Client: The target is the putative mRNA interferase YoeB from Alphaproteobacteria.

Target sequence: MKLVFSDHAWEDYLWWQQPGREKGLERVNSLIKEARRQPFGGIGKPEPLKGDLTGWWSRRIADDHRFVYRVSGKAGAQSLEIAQLRYHY

Starting nanobody: AVQLQASGGGFVQPGGSLRLSCAASGFTFSRGSMGWFRQAPGKEREFVSAIRLEYGLAYYADSVKGRFTISRDNSKNTVYLQMNSLRAEDTATYYCAARDPGSGSLSRPEGYAYWGQGTQVTVSS

Folding the sequences together gives this model.
Amino acid sequence: MKLVFSDHAWEDYLWWQQPGREKGLERVNSLIKEARRQPFGGIGKPEPLKGDLTGWWSRRIADDHRFVYRVSGKAGAQSLEIAQLRYHY
Amino acid sequence: AVQLQASGGGFVQPGGSLRLSCAASGFTFSRGSMGWFRQAPGKEREFVSAIRLEYGLAYYADSVKGRFTISRDNSKNTVYLQMNSLRAEDTATYYCAARDPGSGSLSRPEGYAYWGQGTQVTVSS
Repeated sequence: MKLVFSDHAWEDYLWWQQPGREKGLERVNSLIKEARRQPFGGIGKPEPLKGDLTGWWSRRIADDHRFVYRVSGKAGAQSLEIAQLRYHY
Repeated sequence: AVQLQASGGGFVQPGGSLRLSCAASGFTFSRGSMGWFRQAPGKEREFVSAIRLEYGLAYYADSVKGRFTISRDNSKNTVYLQMNSLRAEDTATYYCAARDPGSGSLSRPEGYAYWGQGTQVTVSS
């Protein structure tokens, strides 16, 4: 499954790469890997979002940070779109 | 040039509601973030709420969570702050602000390059 970062998600990902955030970056990378393999299950307590964010999913990075993503495209040509890797919505 | 125009402030009794508006021009509305900050006399400007405009993800200070709702109207390049269950401690000048992607913190004033004029909110019995 292809990875697609929004501008904000890329900004968040670079934030995790700063010194002192190595443990969080490892967590983020594990969550992305899991979501690529199993988008709707696995680690981080994946849950669907509601309302205007219907179709998006959320996984827990930390108390104050969430991984927000969705799957788009057709079978065999799907993408994992990442909207957020920092902050709690 | 980026211009932000805030409106909708006023006087209201405790427990009441107000809706603030912030219209943006000259700003790439679909990619940036917009937020609300407030400042009471003698206090520092504090974060209230922000929205990431690309997908509409919203964020709130703990003091307003559950009472305030930020929203957007892309057709009008406008964000709104619906303020319910207002309290005396919500009395402040409210400022809207905007930031481009890749700029600083979402919750700090230093992360915002563009600022509107304030609109006064007064909550008094």

Consultant: Every structure and binding outcome discussed here is computed rather than measured.

Client: Numbering each chain sequentially, what happens with leucine in place of the nanobody's Tyr55 and lysine in place of Asp100?

Consultant: This candidate comes out ahead in the prediction and becomes the current lead. In CDR2, Tyr55 rests against the target's Trp56 and Ala83; leucine keeps Trp56 and trades Ala83 for Leu53, a plausible hydrophobic match. Position 100, in CDR3, makes no lasting contact either way. Elsewhere, the binder's Arg52 swaps a salt bridge to target Glu11 for a hydrogen bond to Gln84, and its Leu57 gains target Tyr89, while its Arg31 and Ser103 lose backbone hydrogen bonds. Neither replacement can be credited alone.

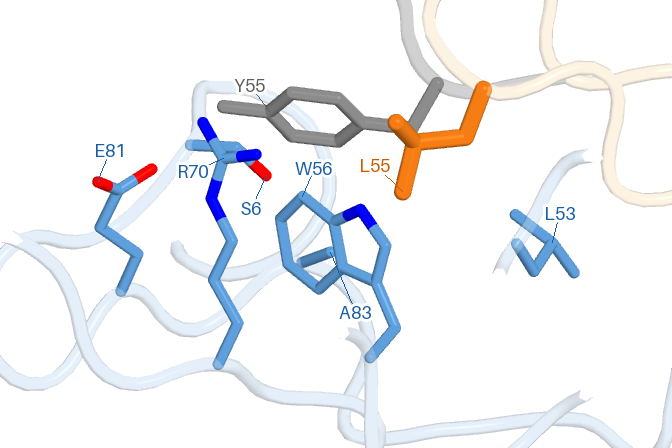
Leucine (orange) in place of Tyr55 (gray), with target residues in blue, including Leu53, Trp56 and Ala83. Only one of the repeated predictions is pictured each time, with dashes for its possible hydrogen bonds; the text counts only contacts that most of the models share.

Client: What about threonine in place of Ser103 and isoleucine in place of Leu106?

Consultant: The pair is predicted to be helpful and joins the current lead. In CDR3, Ser103 only grazes the target's Glu11, whereas threonine nestles against Leu14 and Trp15, hydrogen-bonds to Gln18 and makes a backbone hydrogen bond with Arg86. Its methyl and hydroxyl groups seem suited to this partly nonpolar, partly polar patch. Isoleucine preserves leucine's packing and backbone hydrogen bond with target Tyr87. The contacts point toward threonine, but do not separate the effects.

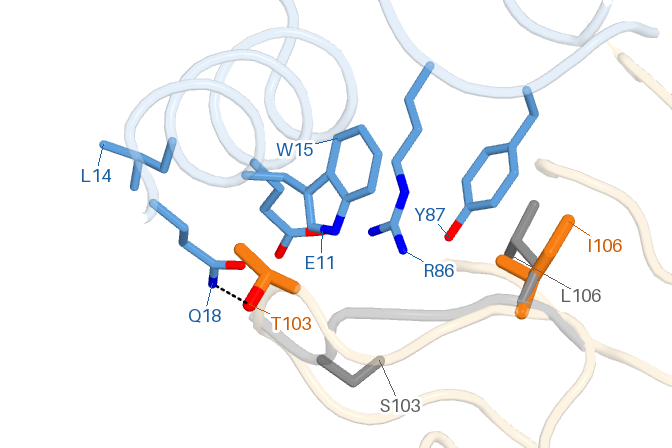
Threonine in place of Ser103 and isoleucine in place of Leu106 near target Leu14, Trp15, Gln18 and Tyr87, with the old binder laid onto the new pose.

Client: And threonine in place of Arg31, with serine in place of Arg52?

Consultant: That is predicted to be very harmful. In the current lead, Arg31 of CDR1 forms a salt bridge with the target's Asp7, while Arg52 of CDR2 pairs with target Asp12 and lies against His8 and Tyr87. The candidate has no reliable modelled position, perhaps because short, neutral side chains cannot replace those charge pairs.

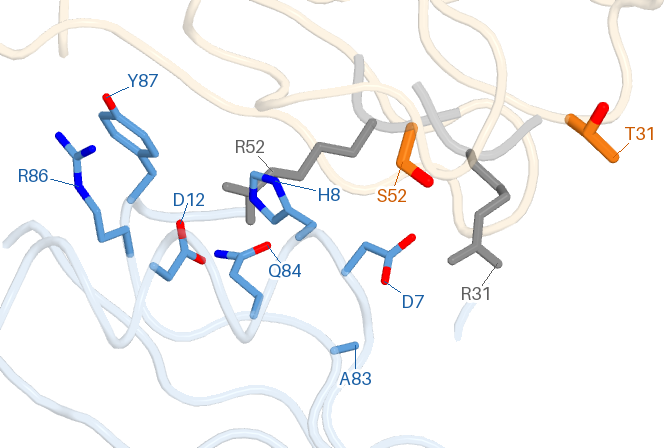
Threonine in place of Arg31 and serine in place of Arg52, with target Asp7, His8, Asp12 and Tyr87.

Client: How does valine in place of Tyr59 fare with tyrosine in place of Thr103?

Consultant: It comes out far behind in the prediction. Tyr59, in CDR2, hydrogen-bonds to the target's Gln84 and spreads across Tyr87, His88 and Tyr89; the smaller valine reaches only Tyr87. Tyrosine at binder position 103 gives up threonine's contacts for a backbone hydrogen bond to target Glu11, suggesting the ring is too large for that patch.

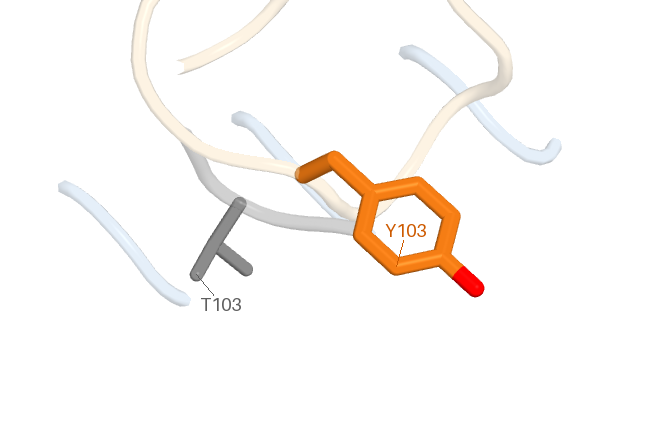
Tyrosine in place of Thr103, with the old binder laid onto the new pose and no target residue close enough to draw.

Client: What of valine in place of Leu55 and valine in place of Ser105?

Consultant: Together they are predicted to be very harmful. Val55 still meets the target's Trp56 and adds Ala83, while CDR3 position 105 only brushes target Arg86 and Tyr87, as before. These local contacts explain little, though the binder's Thr103 loses its packing with target Leu14 and Trp15, which may matter.

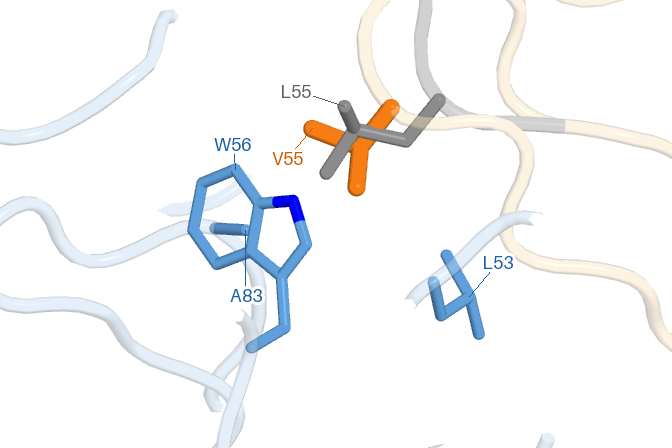
Valine in place of Leu55, beside target Leu53, Trp56 and Ala83.

Client: What about tyrosine in place of Leu55 and leucine in place of Ile106?

Consultant: This return to two starting residues comes out behind in the prediction. Tyrosine regains the target's Ala83 alongside Trp56, and leucine holds Tyr87 as isoleucine does. The binder's Leu57 loses target Tyr89, while its Gly32 gains a backbone hydrogen bond to target His8. The contacts give no clear cause, but at least one of Leu55 and Ile106 appears to contribute.

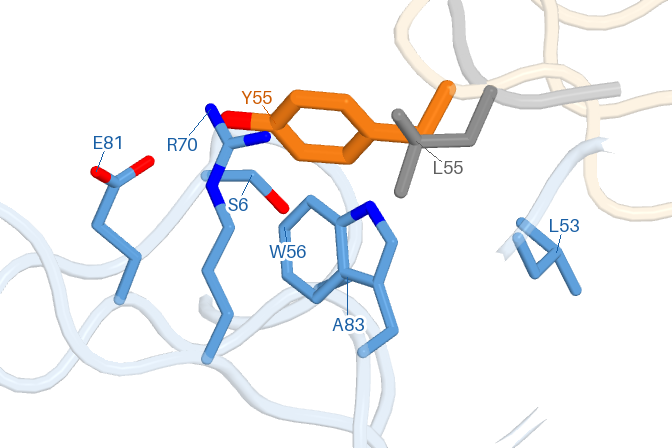
Tyrosine in place of Leu55, near target Leu53, Trp56 and Ala83.

Client: And lysine in place of Leu55, plus tyrosine in place of Pro101?

Consultant: This combination is predicted to be severely harmful, with no dependable binding arrangement. Lysine would put a charge where leucine covers the target's Trp56. Pro101 only skims target Glu11, but its rigid ring may help shape CDR3. Either replacement could be responsible.

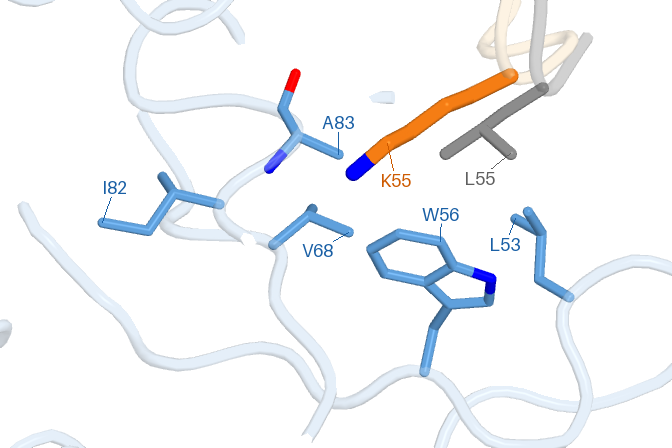
Lysine in place of Leu55, laid onto the earlier design's pose near target Leu53, Trp56 and Ala83.

Client: What happens with tyrosine in place of Leu57 and serine in place of Tyr59?

Consultant: In the prediction it comes out far behind, and its placement is uncertain. Leu57, in CDR2, normally fits against the target's Leu53, Gln84 and Tyr89. Tyrosine may crowd that space, while serine probably cannot span the surface from target Gln84 to Tyr89 as the aromatic ring does.

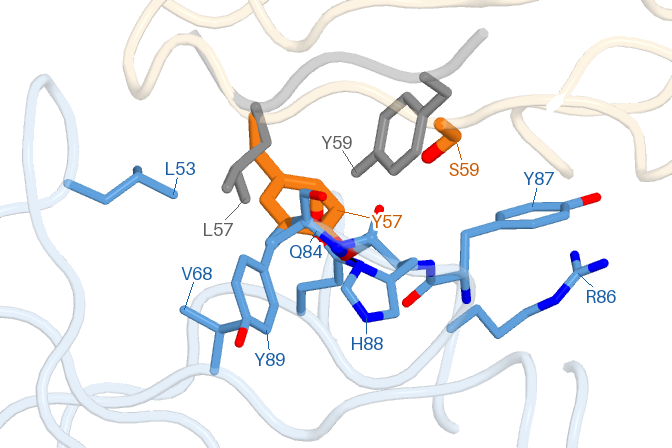
Tyrosine in place of Leu57 and serine in place of Tyr59, with target Leu53, Gln84, Tyr87, His88 and Tyr89.

Client: How about glycine in place of Arg52 and leucine in place of Thr103?

Consultant: They are predicted to be very harmful, leaving no trustworthy complex to inspect. Glycine removes the side chain that pairs with the target's Asp12. Leucine is hydrophobic but lacks a hydroxyl to offer target Gln18, so both loops plausibly lose a polar anchor.

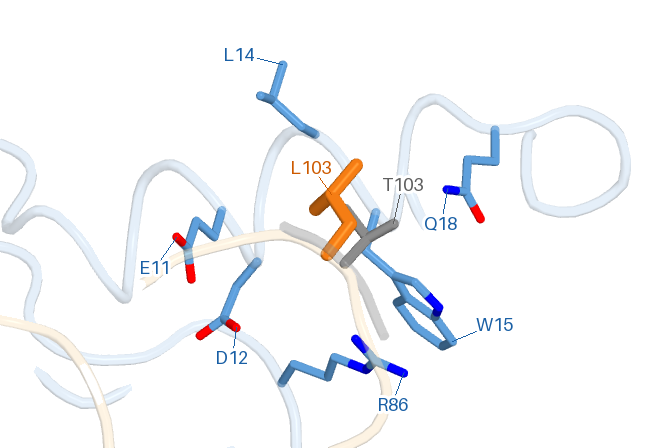
Leucine in place of Thr103, laid onto the earlier design's pose near target Leu14, Trp15 and Gln18.

Client: And phenylalanine in place of Ser33, with asparagine in place of Arg52?

Consultant: This candidate also comes out far behind in the prediction, without a convincing fit. Ser33, in CDR1, hydrogen-bonds to the target's His8, which a phenyl ring cannot do in the same way. Asparagine lacks arginine's charge and reach toward target Asp12. Arg52 again looks important, although it is not changed alone.

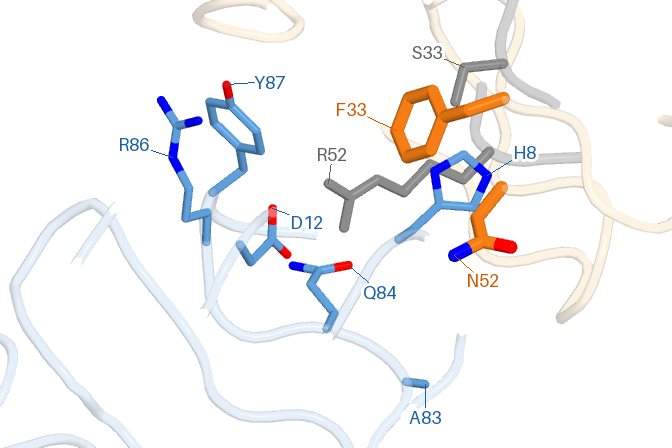
Phenylalanine in place of Ser33 and asparagine in place of Arg52, near target His8, Asp12 and Tyr87.

Client: What follows from tyrosine in place of Gly32 and asparagine in place of Gly102?

Consultant: The pair is predicted to be highly harmful. Position 32, in CDR1, only grazes the target's His8 either way. In CDR3, asparagine loses glycine's backbone hydrogen bond to target Glu11, and neighbouring Thr103 lets go of target Leu14, Trp15 and Gln18. Glycine permits backbone angles that most residues resist, so Gly102 may let the loop settle against this helix.

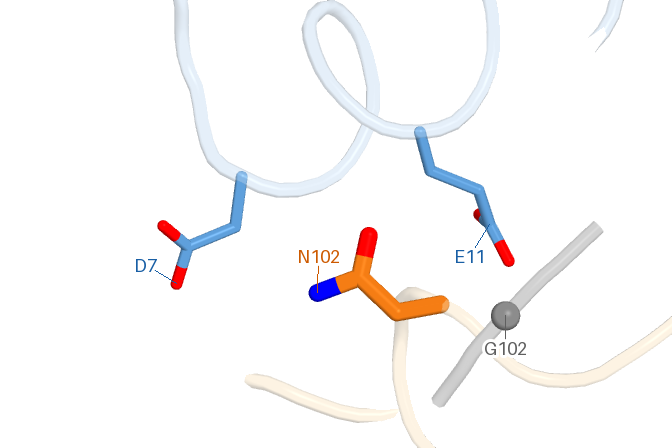
Asparagine in place of Gly102, near target Asp7 and Glu11.

Client: What about leucine in place of Tyr59 and methionine in place of Arg99?

Consultant: The effect is predicted to be very harmful, and no reliable arrangement emerges. Leucine cannot supply tyrosine's hydrogen bond to the target's Gln84. In CDR3, methionine removes a positive charge close to target Arg86, but also the salt bridge with Glu11. Any relief from repulsion seems outweighed.

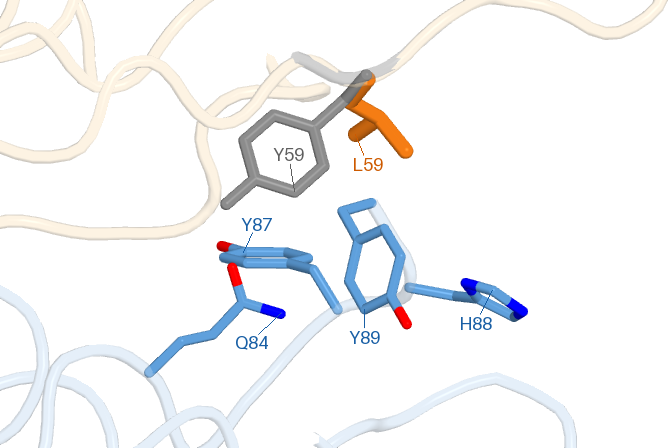
Leucine in place of Tyr59, laid onto the earlier design's pose near target Gln84, Tyr87, His88 and Tyr89.

Client: How does valine in place of Ala58 do with lysine in place of Gly102?

Consultant: It comes out far behind in the prediction and cannot be placed with confidence. Ala58, in CDR2, scarcely reaches the target's Tyr89. Lysine might seem a natural partner for target Glu11, but Gly102 makes a backbone hydrogen bond there, and a long side chain may disturb that geometry.

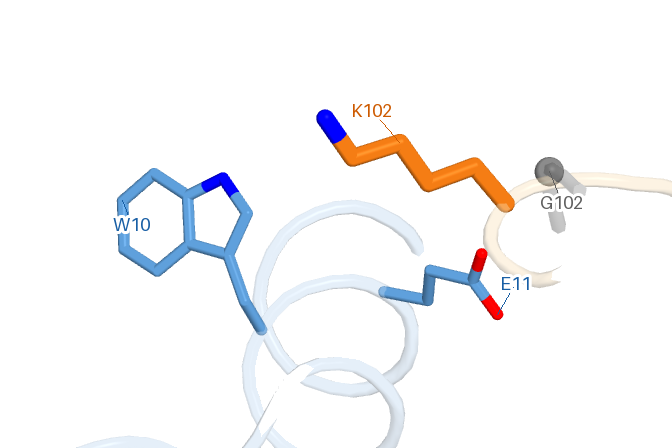
Lysine in place of Gly102, laid onto the earlier design's pose near target Trp10 and Glu11.

Client: And asparagine in place of Gly32, with serine in place of Pro101?

Consultant: These replacements are predicted to be harmful. Both positions keep only glancing contact, with the target's His8 and Glu11 respectively. The losses lie elsewhere: the binder's Arg99 drops its salt bridge to target Glu11, and Thr103 leaves target Leu14 and Trp15. That fits the idea that proline holds CDR3 in shape, though asparagine may also contribute.

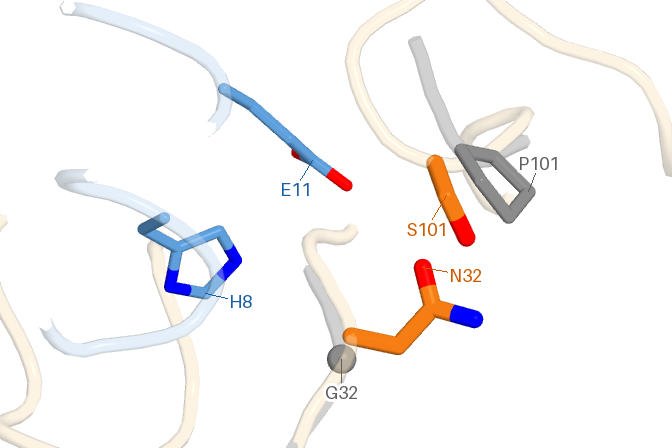
Asparagine in place of Gly32 and serine in place of Pro101, near target His8 and Glu11.

Client: What of serine in place of Gly32 and arginine in place of Pro101?

Consultant: Against the current lead, it comes out behind in the prediction. Ser32 still only brushes the target's His8. Arginine lies against target Glu11 without forming a salt bridge, while the binder's Thr103 loses target Leu14, Trp15 and Gln18. The added contact may come at the expense of the loop's fit.

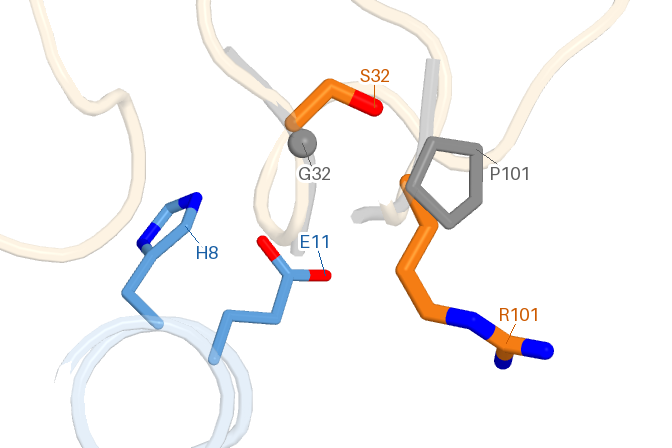
Serine in place of Gly32 and arginine in place of Pro101, near target His8 and Glu11.

Client: How about aspartate in place of Lys100 and arginine in place of Ser105?

Consultant: That is predicted to be very harmful. Position 100 still has no lasting target contact. Where serine merely skims the target's Arg86 and Tyr87, arginine brings a positive charge close to Arg86, probably causing repulsion. The binder's Thr103 also loses target Leu14 and Trp15. An indirect effect of aspartate remains possible.

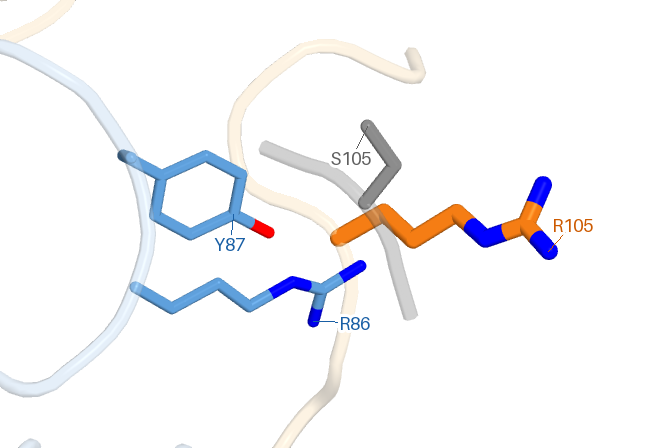
Arginine in place of Ser105, beside target Arg86 and Tyr87.

Client: Which design is best overall?

Consultant: The current lead, carrying Leu55, Lys100, Thr103 and Ile106. It comes out far ahead of the starting nanobody in the prediction, with a confidently modelled interface.

Final sequence: AVQLQASGGGFVQPGGSLRLSCAASGFTFSRGSMGWFRQAPGKEREFVSAIRLELGLAYYADSVKGRFTISRDNSKNTVYLQMNSLRAEDTATYYCAARKPGTGSISRPEGYAYWGQGTQVTVSS

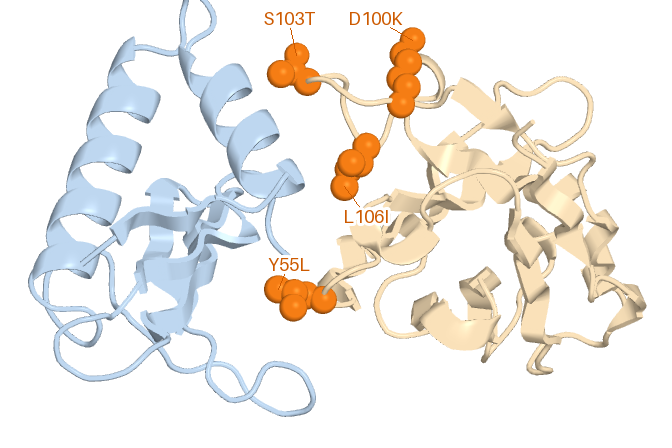
The whole final complex, with the target pale blue, the binder pale orange and side chains that differ from the start as orange spheres.

Client: What does this target want from a binder?

Consultant: The predictions favor arginines at binder positions 31, 52 and 99, paired with the target's Asp7, Asp12 and Glu11 respectively, and a small polar Ser33 beside target His8. In CDR2 they favor leucines at 55 and 57, against target Trp56 and Leu53, and a tyrosine at 59 that hydrogen-bonds to target Gln84 and covers Tyr87 through Tyr89. In CDR3 they favor a compact, hydroxyl-bearing Thr103 for target Leu14, Trp15 and Gln18, and a hydrophobic Ile106 against target Tyr87, with the binder's Pro101 and Gly102 apparently setting the loop's shape.

They argue against removing those arginines, shrinking Tyr59, enlarging position 102 or 103, or adding positive charge at 55 or 105. Because every replacement comes in a pair, these preferences for individual positions remain inferences.